The target was the bacterial large ribosomal subunit protein uL22.

Target sequence: MEVKAVAKYIRVSPLKVKKVTDLIQGKPAGEAVEILNFTRKGTVVEVTKVLKSALANAKNNFGLNLDRLYIKKALVGKGPTLKRMKPRARGRADVKRRRSSHITIILEEFENGTKG

Starting antibody Fv, with heavy (HC) and light (LC) chains each numbered sequentially: VH: QVQLQQSGPRLVRPSQTLSLTCAISGDSISKSDDYWSWIRQSPSRGLEWLGRTLLSWIPINYYAVSVKSRITVNPDTSRNQFTLQLNSVTPEDTALYYCARYESISDSSKVIKYWGQGTLVTVSS VL: QSALTQPASVSGSPGQSITISCTGTSSDDEGDNYISWYQQHPDKAPKVLLYDVSKRPSGVSSRFSGSKSGNTASLTISGLQAEDQADYHCSSFRIGSPDVFGGGTKLTVL

Folding the sequences together gives this model.
């Protein structure tokens, strides 16, 4: 059984997010929580929110506990690039590019009697 | 400065529940990014780790196999303390009990830096 | 899961170097194998002596050094002093696994 959570339009570059999601790919869910809790990267907050949502979905919709789940997939998608105008001299504006990401976490239940 | 102050009974009868409390000063248990643990020591077993608790947005607990069926660690964030409950004790549970706090050193490296003063518990009729 | 094996006792004379072994450390590489050493004087709680195999916290003498080869970690005390007489414990920490302590080593300074 798979349980999924997605966050779209996160204002963090996909490369930075991928460094964090790679740490938890394939891990038991409890270990993933520990890894994210002690990782000191700024993008951890956004990945943690998605993991929290996935675990809440698993518990609320299917009655699954943390010790029955592992991170099947931790995927990062490129979101839209947002442009920000910065007024300068008359008739001119600076353009700044802000990258965004989509974060997908898919949880899967261990086989009966297996922790991971 | 972080300090751990232990309290609890020193004599417990077989089959009863051993309950010990660890009060923390100098930091908040609720905002800690680190693990909290109970460890015991006896001449025959040396230092024996009993359990580890990470108090994050979801609690993560690990217990030693030897006590897993009998142990509970309960945080109390309102009193800034955590308790050990060990059910159905036998004389083999006689030991010096420590509460402890890990300190983060790197992304995944932890060391037990802060220890309580120790509580010698005797399980005897 | 595993046990860490230490010698029950070691001894040395002041000024000598001694080494205490801790065997059974994880075969995993550096990310999963955090070895610490603790010094424990009588009637006191253990105190961190080394972490991450060989790193010293501030306030710990450079006479204490650590190494690891294969599944054996070693604590070396150089320039042995009377106050080094204590119990020494190794431990292993890994995220997602139970902690493990060695059986402890009693160091006697002759």
């Amino acid at each position: 059984m798979e349980v999924k959570a997605v966050a779209k339009y996160i204002r963090v570059s996909p490369l930075k997010v991928k460094k964090v999601t790679d740490l938890i790919q394939g891990k038991p869910a409890g270990e993933a929580v520990e890894i994210l809790n002690f990782t000191r990267k700024g993008t951890v907050v956004e990945v943690t929110k998605v993991l929290k949502s996935a675990l809440a979905n698993a518990k609320n919709n299917f009655g699954l506990n943390l010790d029955r789940l592992y991170i099947k997939k931790a995927l990062v998608g490129k979101g839209p690039t947002l442009k920000r105008m910065k007024p300068r001299a008359r008739g001119r504006a600076d353009v700044k590019r802000r990258r965004s990401s989509h974060i997908t976490i898919i949880l899967e239940e261990f086989e009966n009697g297996t922790k991971g | 400065q972080v300090q751990l102050q232990q309290s609890g009974p020193r004599l417990v009868r077989p089959s009863q529940t051993l309950s010990l409390t660890c009060a923390i000063s100098g930091d908040s248990i609720s905002k800690s990014d680190d693990y909290w643990s109970w460890i015991r020591q006896s001449p025959s077993r040396g230092l024996e780790w009993l359990g580890r608790t990470l108090l994050s947005w979801i609690p993560i607990n690990y217990y030693a196999v030897s006590v897993k069926s009998r142990i509970t660690v309960n945080p109390d964030t309102s009193r800034n303390q955590f308790t050990l409950q060990l059910n159905s004790v036998t004389p083999e549970d006689t030991a010096l009990y420590y509460c402890a706090r890990y300190e983060s050193i790197s992304d995944s490296s932890k060391v037990i830096k802060y220890w309580g003063q120790g509580t010698l518990v005797t399980v005897s009729s | 899961q595993s046990a860490l094996t230490q010698p029950a006792s070691v001894s040395g004379s002041p000024g000598q170097s001694i080494t205490i072994s801790c065997t059974g450390t994880s075969s995993d590489d550096e990310g999963d194998n955090y070895i610490s050493w603790y010094q424990q004087h009588p009637d006191k709680a253990p105190k961190v002596l080394l972490y991450d195999v060989s790193k010293r916290p501030s306030g710990v003498s450079s006479r204490f050094s650590g190494s690891k080869s294969g599944n054996t970690a070693s604590l070396t005390i150089s320039g042995l002093q009377a106050e080094d007489q204590a119990d020494y414990h190794c431990s292993s920490f890994r995220i997602g696994s139970p902690d493990v302590f060695g059986g402890g080593t009693k160091l006697t300074v002759l």

All structures and binding effects described here were computed rather than measured.

## Variant 1: HC Ser56→Val

HC Ser56, in CDR-H2, only grazed target Asn37. With valine in its place, the modelled interface improved, and this variant became the template. The valine packed against Asn37, although a backbone hydrogen bond from LC Gly96 to target Glu34 was lost. Its branched side chain probably filled space that serine had left open.

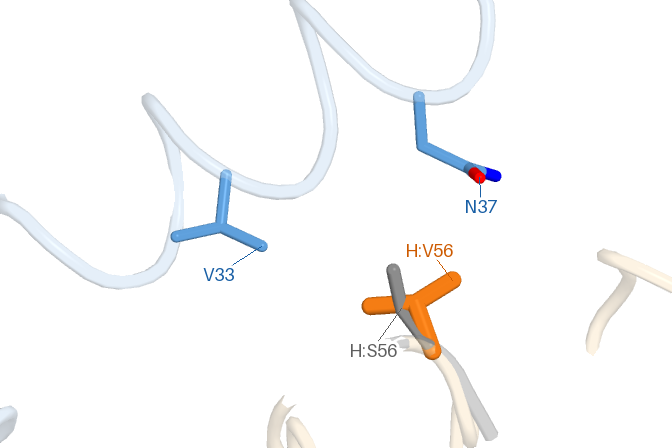
HC Ser56→Val beside target Val33 and Asn37, with the old side chain in gray, the new one in orange and target residues in blue. In every panel, a dashed line is a polar contact in that particular model; only those that persist from model to model count as bonds in the text.

## Variant 2: HC Asp34→Tyr

In CDR-H1, HC Asp34 made marginal contact with target Phe38. Tyrosine left the modelled interface essentially unchanged, so the template was kept. The new ring found no steady partner on the target. A few contacts appeared elsewhere and one disappeared, apparently to no net benefit.

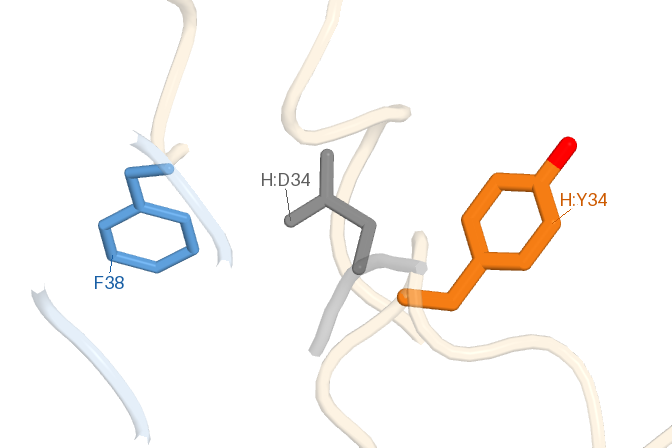
HC Asp34→Tyr near target Phe38.

## Variant 3: HC Leu54→Ser and Trp57→Tyr

Both mutations fell in CDR-H2, where HC Leu54 lay against target Glu34 and Phe38, and HC Trp57 covered target Val33, Thr48, Lys52 and Leu55. The modelled interface deteriorated sharply, and the antibody could no longer be placed reliably. Making both residues smaller and more polar likely removed too much hydrophobic surface, though neither mutation was tested alone.

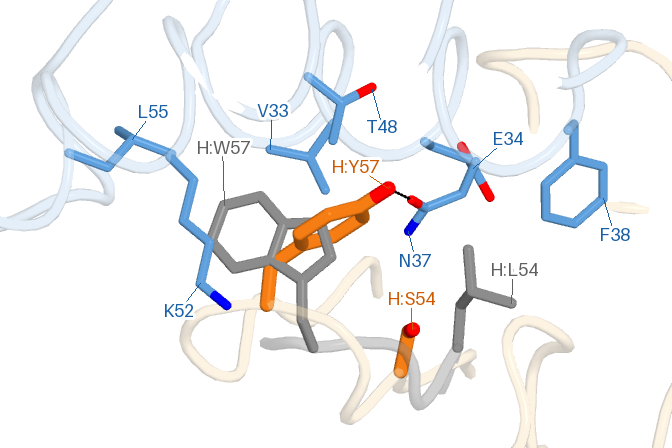
HC Leu54→Ser and Trp57→Tyr with target Val33, Glu34, Asn37, Phe38, Thr48, Lys52 and Leu55.

## Variant 4: HC Ile60→Tyr

HC Ile60, also in CDR-H2, rested on Gly30, Val33 and Glu34 of a target helix. Tyrosine caused the modelled interface to deteriorate. It kept those contacts, reached target Leu66 and hydrogen-bonded to Glu34, but the antibody shifted. Despite some gains elsewhere, HC Leu54, Val56 and Trp57 lost their packing on target Phe38, Asn37 and Val33, respectively. The ring was probably too bulky to fit without displacing its neighbors.

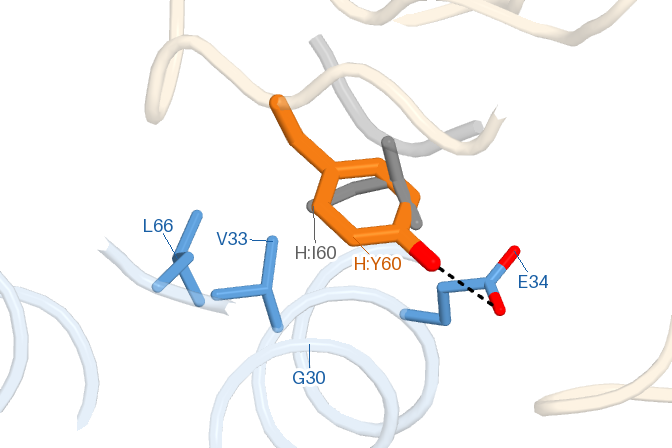
HC Ile60→Tyr among target Gly30, Val33, Glu34 and Leu66.

## Variant 5: LC Gly96→Tyr

LC Gly96, in CDR-L3, brushed target Glu31 and Glu34. The modelled interface deteriorated when it became tyrosine. The ring packed against target Glu31 and Ile35, and LC Ile95 gained contact with target Phe38, so the contacts did not explain the result. The loop may have needed the backbone freedom of glycine.

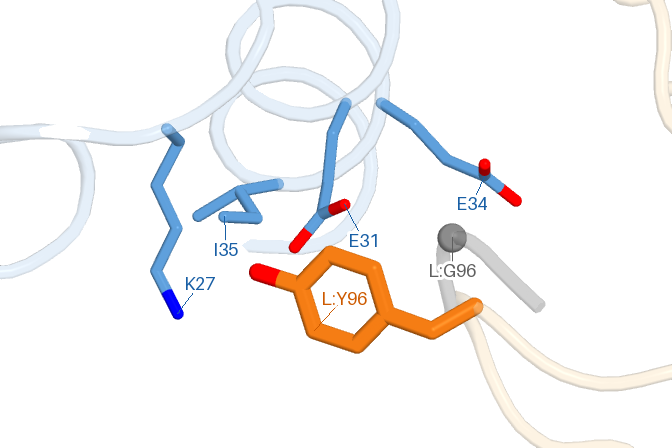
LC Gly96→Tyr with target Lys27, Glu31, Glu34 and Ile35.

## Variant 6: HC Arg52→Asp and Lys110→Ala

HC Arg52 in CDR-H2 lay just within reach of target Glu34, while HC Lys110 in CDR-H3 leaned on target Phe38. A large deterioration of the modelled interface followed, with no dependable binding orientation. Aspartate may have repelled Glu34, and alanine lacked the long chain that lysine had laid against the aromatic ring. This variant could not separate the two effects.

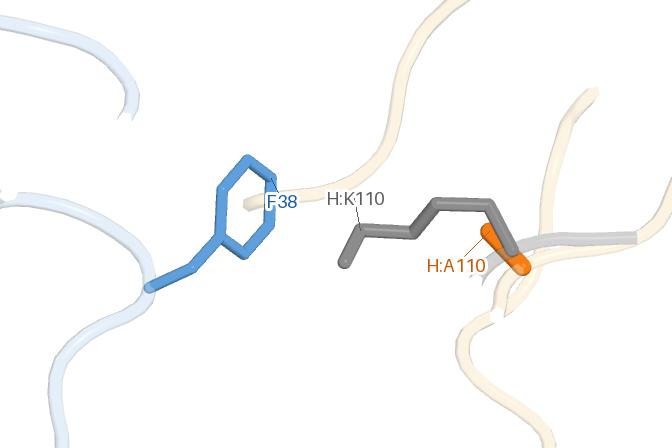
HC Lys110→Ala near target Phe38, with the variant overlaid on the template's pose.

## Variant 7: HC Ile60→Asn

This mutation put a polar residue of similar size where HC Ile60 met target Gly30, Val33 and Glu34. The modelled interface deteriorated severely, and no convincing complex emerged. Burying an amide is costly without hydrogen-bond partners, and the nonpolar surface around Gly30 and Val33 probably offered few.

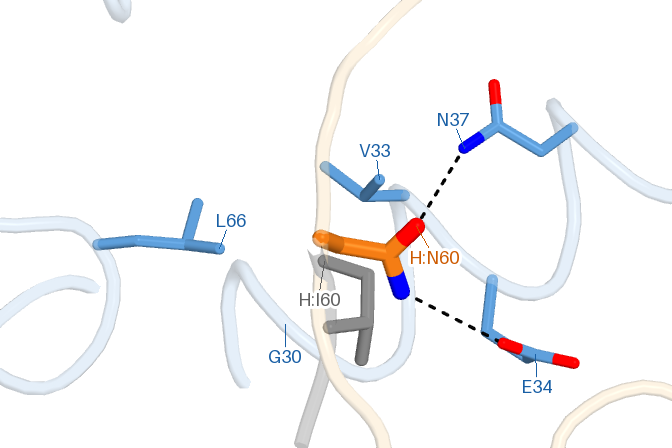
HC Ile60→Asn with target Gly30, Val33, Glu34, Asn37 and Leu66.

## Variant 8: HC Ile58→Phe, HC Ile60→Tyr and LC Ile95→His

Three isoleucines were exchanged for rings. On the target, HC Ile58 had touched Val33 and Leu66, HC Ile60 had touched Gly30, Val33 and Glu34, and LC Ile95 had touched Glu34. Together the mutations made the modelled interface deteriorate greatly, leaving the antibody's position uncertain. Crowding was a plausible cause, since HC Tyr60 alone had already shifted the pose, but each mutation's share was unknown.

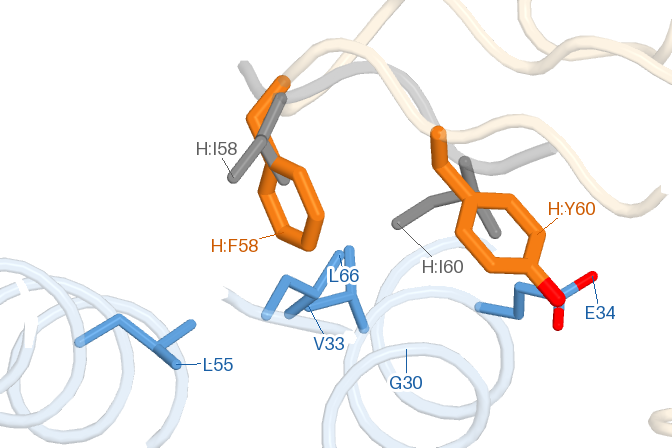
HC Ile58→Phe and Ile60→Tyr, overlaid on the template's pose, with target Gly30, Val33, Glu34, Leu55 and Leu66.

## Variant 9: HC Tyr35→Ala and Trp57→Phe

HC Tyr35, in CDR-H1, hydrogen-bonded to target Glu34 and packed against both it and Phe38. HC Trp57 spanned target Val33, Thr48, Lys52 and Leu55. The modelled interface deteriorated markedly.

Alanine kept only the Phe38 contact, while phenylalanine kept all but Thr48. The antibody moved, and HC Tyr62 also lost its hydrogen bond to Glu34, although HC Arg52 gained a salt bridge there. Losing both tyrosine bonds to that carboxylate was a likely cause, though the mutations were not separated.

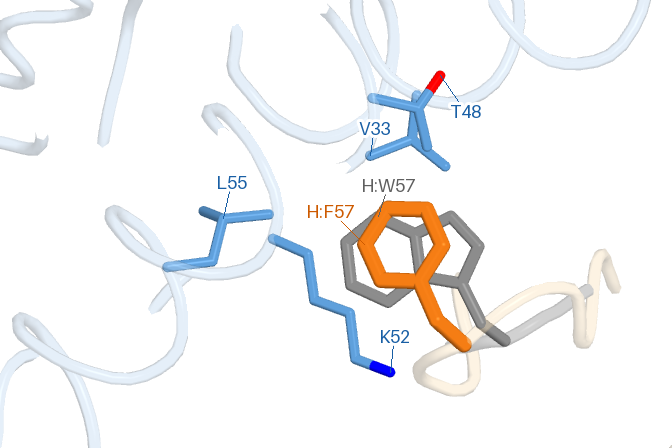
HC Trp57→Phe against target Val33, Thr48, Lys52 and Leu55.

## Variant 10: HC Lys110→Ser

Here HC Lys110, which lay against target Phe38, was changed alone. The result was a steep deterioration of the modelled interface, with no trustworthy pose. Lysine's methylene groups can pack on an aromatic ring, and its charge can interact with the ring face. Serine offered neither, which suggested that the short alanine had also contributed in variant 6.

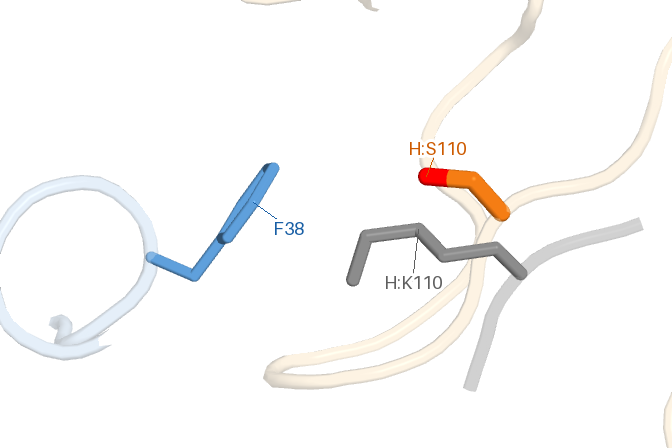
HC Lys110→Ser beside target Phe38.

## Variant 11: LC Ile95→Leu

LC Ile95, in CDR-L3, packed against target Glu34. With leucine, the modelled interface held about level, and variant 1 remained the template. Leucine touched target Ile35 and Phe38 as well as Glu34. Either aliphatic shape seemed acceptable, and touching more residues brought no clear advantage.

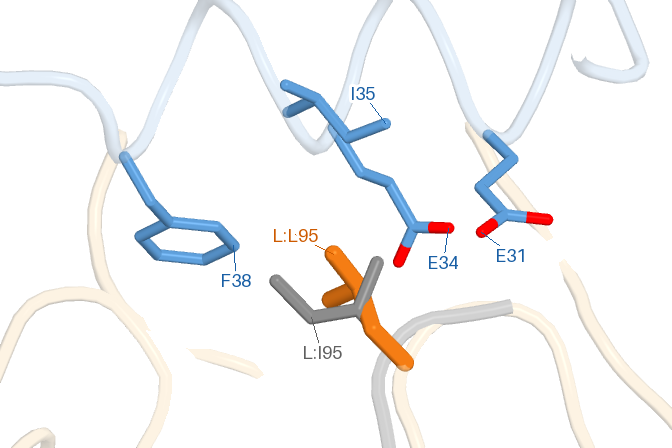
LC Ile95→Leu with target Glu31, Glu34, Ile35 and Phe38.

## Variant 12: HC Ile60→Val and Asp107→Glu

HC Ile60 sat on target Gly30, Val33 and Glu34, whereas HC Asp107 in CDR-H3 only skimmed target Phe38, Thr39 and Arg40. The modelled interface improved, and both mutations entered the template.

Valine kept the isoleucine's contacts. Glutamate packed against Phe38, Thr39 and Arg40 and hydrogen-bonded to the Arg40 backbone. Among other changes, HC Arg52 formed a salt bridge with target Glu34, and HC Val56 came off target Asn37. Glutamate's extra methylene plausibly supplied the reach to the loop beyond the target helix, though valine may also have helped.

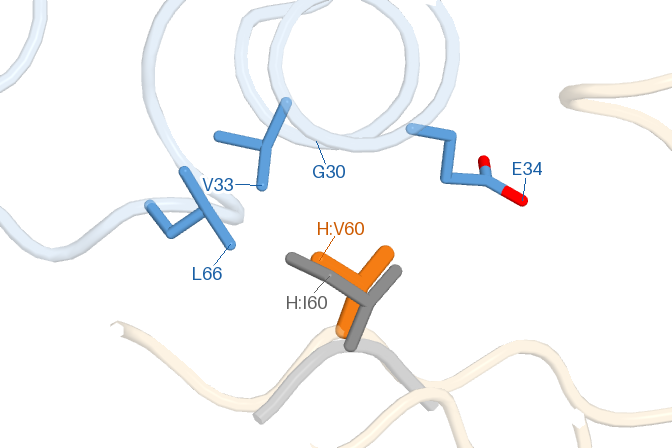
HC Ile60→Val among target Gly30, Val33, Glu34 and Leu66.

## Variant 13: HC Trp57→Phe and Ser104→Leu

In the new template, HC Trp57 contacted target Val33, Thr48, Leu51, Lys52 and Leu55, and HC Ser104 in CDR-H3 lightly touched target Phe38. This pair made the modelled interface deteriorate sharply.

Phenylalanine gave up only Leu51, and the new leucine made no lasting target contact. However, HC Glu107 lost its packing on target Phe38 and Thr39, and HC Asp34 also came off Phe38. A bulkier residue at HC 104 may have disturbed the CDR-H3 loop.

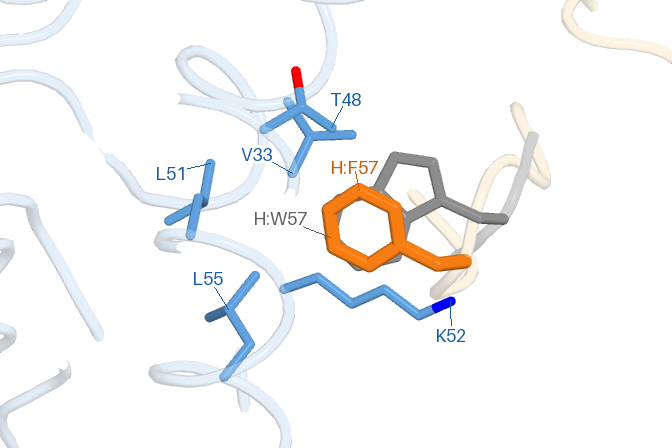
HC Trp57→Phe with target Val33, Thr48, Leu51, Lys52 and Leu55.

## Variant 14: HC Asp33→Lys, Trp57→Phe and Ile58→Val

HC Asp33, in CDR-H1, made a backbone hydrogen bond to target Asn37. HC Trp57 covered target Val33, Thr48, Leu51, Lys52 and Leu55, and HC Ile58 met target Val33 and Leu66. The combination improved the modelled interface and became the template.

Lysine kept the backbone bond, phenylalanine again lost only Leu51, and HC Val58 merely grazed Leu66. Meanwhile HC Val56 settled against target Val33 and Asn37. The smaller side chains may have let CDR-H2 sit better, or the charge reversal may have helped. Because HC Phe57 was tolerated here, suspicion in variants 9 and 13 fell more on its partner mutations.

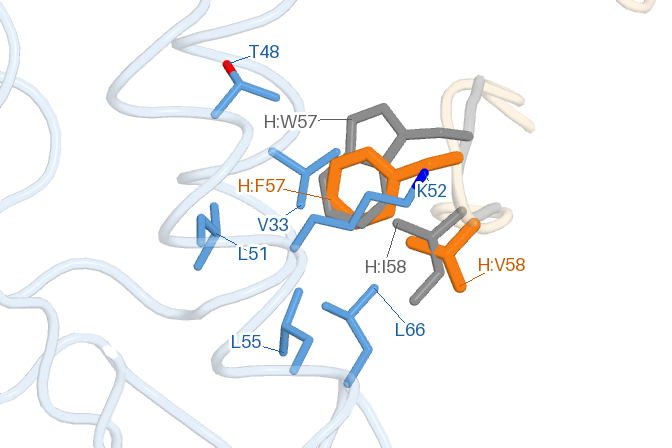
HC Trp57→Phe and Ile58→Val with target Val33, Thr48, Leu51, Lys52, Leu55 and Leu66.

## Variant 15: HC Lys33→Asn and Glu107→Trp

HC Lys33 bonded through its backbone to target Asn37, and HC Glu107 lay along target Phe38, Thr39 and Arg40, hydrogen-bonding to the last one's backbone. The modelled interface deteriorated heavily. Asparagine preserved the Asn37 bond, while tryptophan touched target Leu23, Phe38 and Thr39 but lost Arg40 and its hydrogen bond. HC Val56 also left target Val33. Aromatic bulk probably could not replace glutamate's polar anchor, although removing lysine's charge may have mattered too.

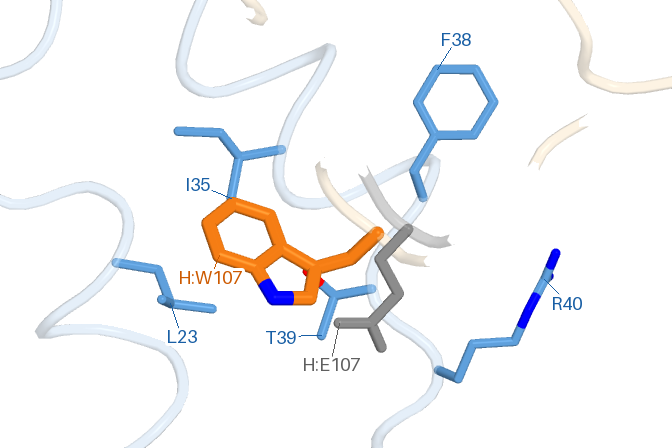
HC Glu107→Trp with target Leu23, Ile35, Phe38, Thr39 and Arg40.

## Variant 16: HC Ser104→Thr and LC Gly96→Pro

HC Ser104 made faint contact with target Phe38, and LC Gly96 had by now regained its backbone hydrogen bond to target Glu34. Changing both brought a major deterioration of the modelled interface.

Proline, which has no backbone NH, lost that bond and packed against target Glu31, while threonine only brushed target Arg40. HC Tyr62 lost its bond to Glu34, and HC Glu107 came off Phe38 and Thr39, as in variant 13. Either mutation could have been responsible.

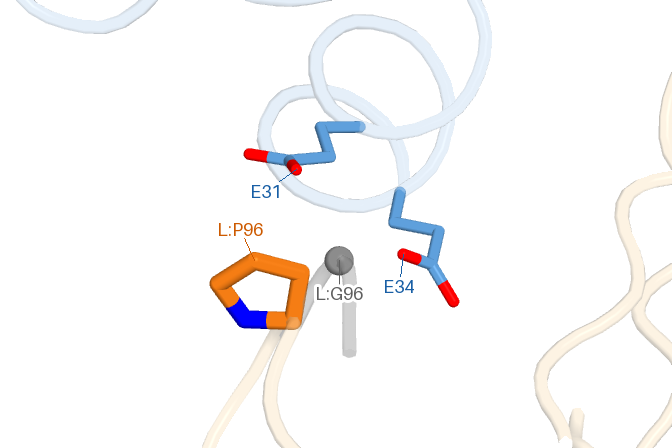
LC Gly96→Pro beside target Glu31 and Glu34.

## Variant 17: HC Ser104→Leu and Glu107→Asp

HC Ser104 sat at the fringe of target Phe38, while HC Glu107 engaged target Phe38, Thr39 and Arg40. The modelled interface deteriorated, so the template stood. Leucine scarcely reached Arg40, and aspartate lost the hydrogen bond, keeping only a slight touch on Phe38. This fit the idea that HC 107 needed length as well as charge, although the leucine may have shared the blame.

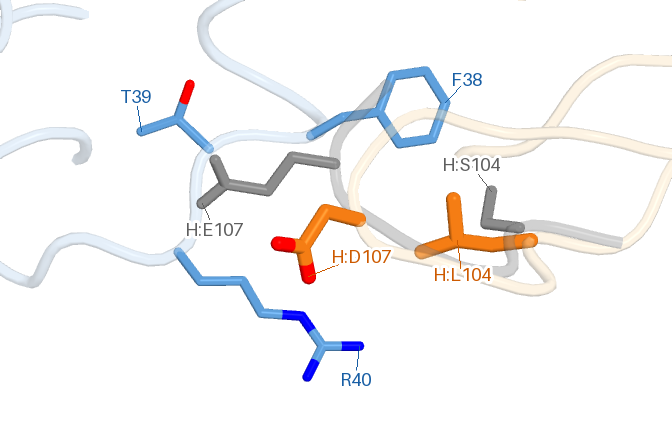
HC Ser104→Leu and Glu107→Asp with target Phe38, Thr39 and Arg40.

## The final design and what the predictions favored

Variant 14 was the best overall, with a confidently modelled interface that was greatly improved over the start. It carried HC Asp33→Lys, Ser56→Val, Trp57→Phe, Ile58→Val, Ile60→Val and Asp107→Glu, with the LC unchanged.

Final sequence: VH: QVQLQQSGPRLVRPSQTLSLTCAISGDSISKSKDYWSWIRQSPSRGLEWLGRTLLVFVPVNYYAVSVKSRITVNPDTSRNQFTLQLNSVTPEDTALYYCARYESISESSKVIKYWGQGTLVTVSS VL: QSALTQPASVSGSPGQSITISCTGTSSDDEGDNYISWYQQHPDKAPKVLLYDVSKRPSGVSSRFSGSKSGNTASLTISGLQAEDQADYHCSSFRIGSPDVFGGGTKLTVL

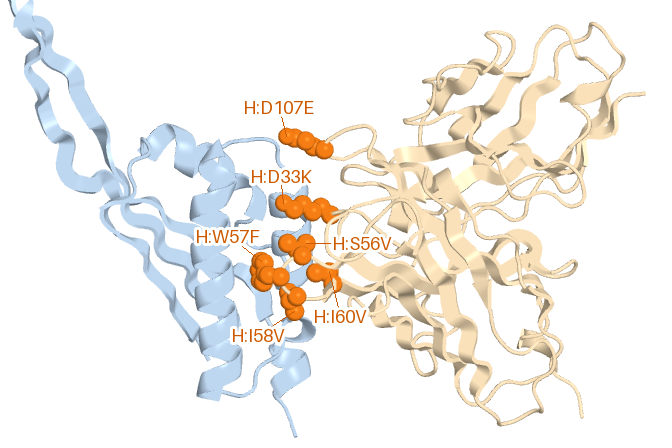
The final complex, with the target in pale blue, the antibody in pale orange and side chains that differ from the start as orange spheres.

The predictions favored a binder built around target Glu34 and Phe38. Glu34 took hydrogen bonds from HC Tyr35, framework HC Tyr62 and the LC Gly96 backbone, plus a salt bridge from HC Arg52. Phe38 was covered by HC Asp34, Tyr35, Leu54 and the long chain of Lys110, while HC Glu107 reached past it to the backbone of target Arg40.

In CDR-H2, they favored compact hydrophobic residues at HC 56 and 60, near target Val33, and an aromatic ring at HC 57 against target Thr48, Lys52 and Leu55. They disfavored a bulky or polar residue at HC 60, a short one at HC 110 and replacement of LC Gly96. On evidence from combined mutations only, they also argued against enlarging HC Ser104, replacing HC Glu107 or stripping the side chains that surrounded target Glu34.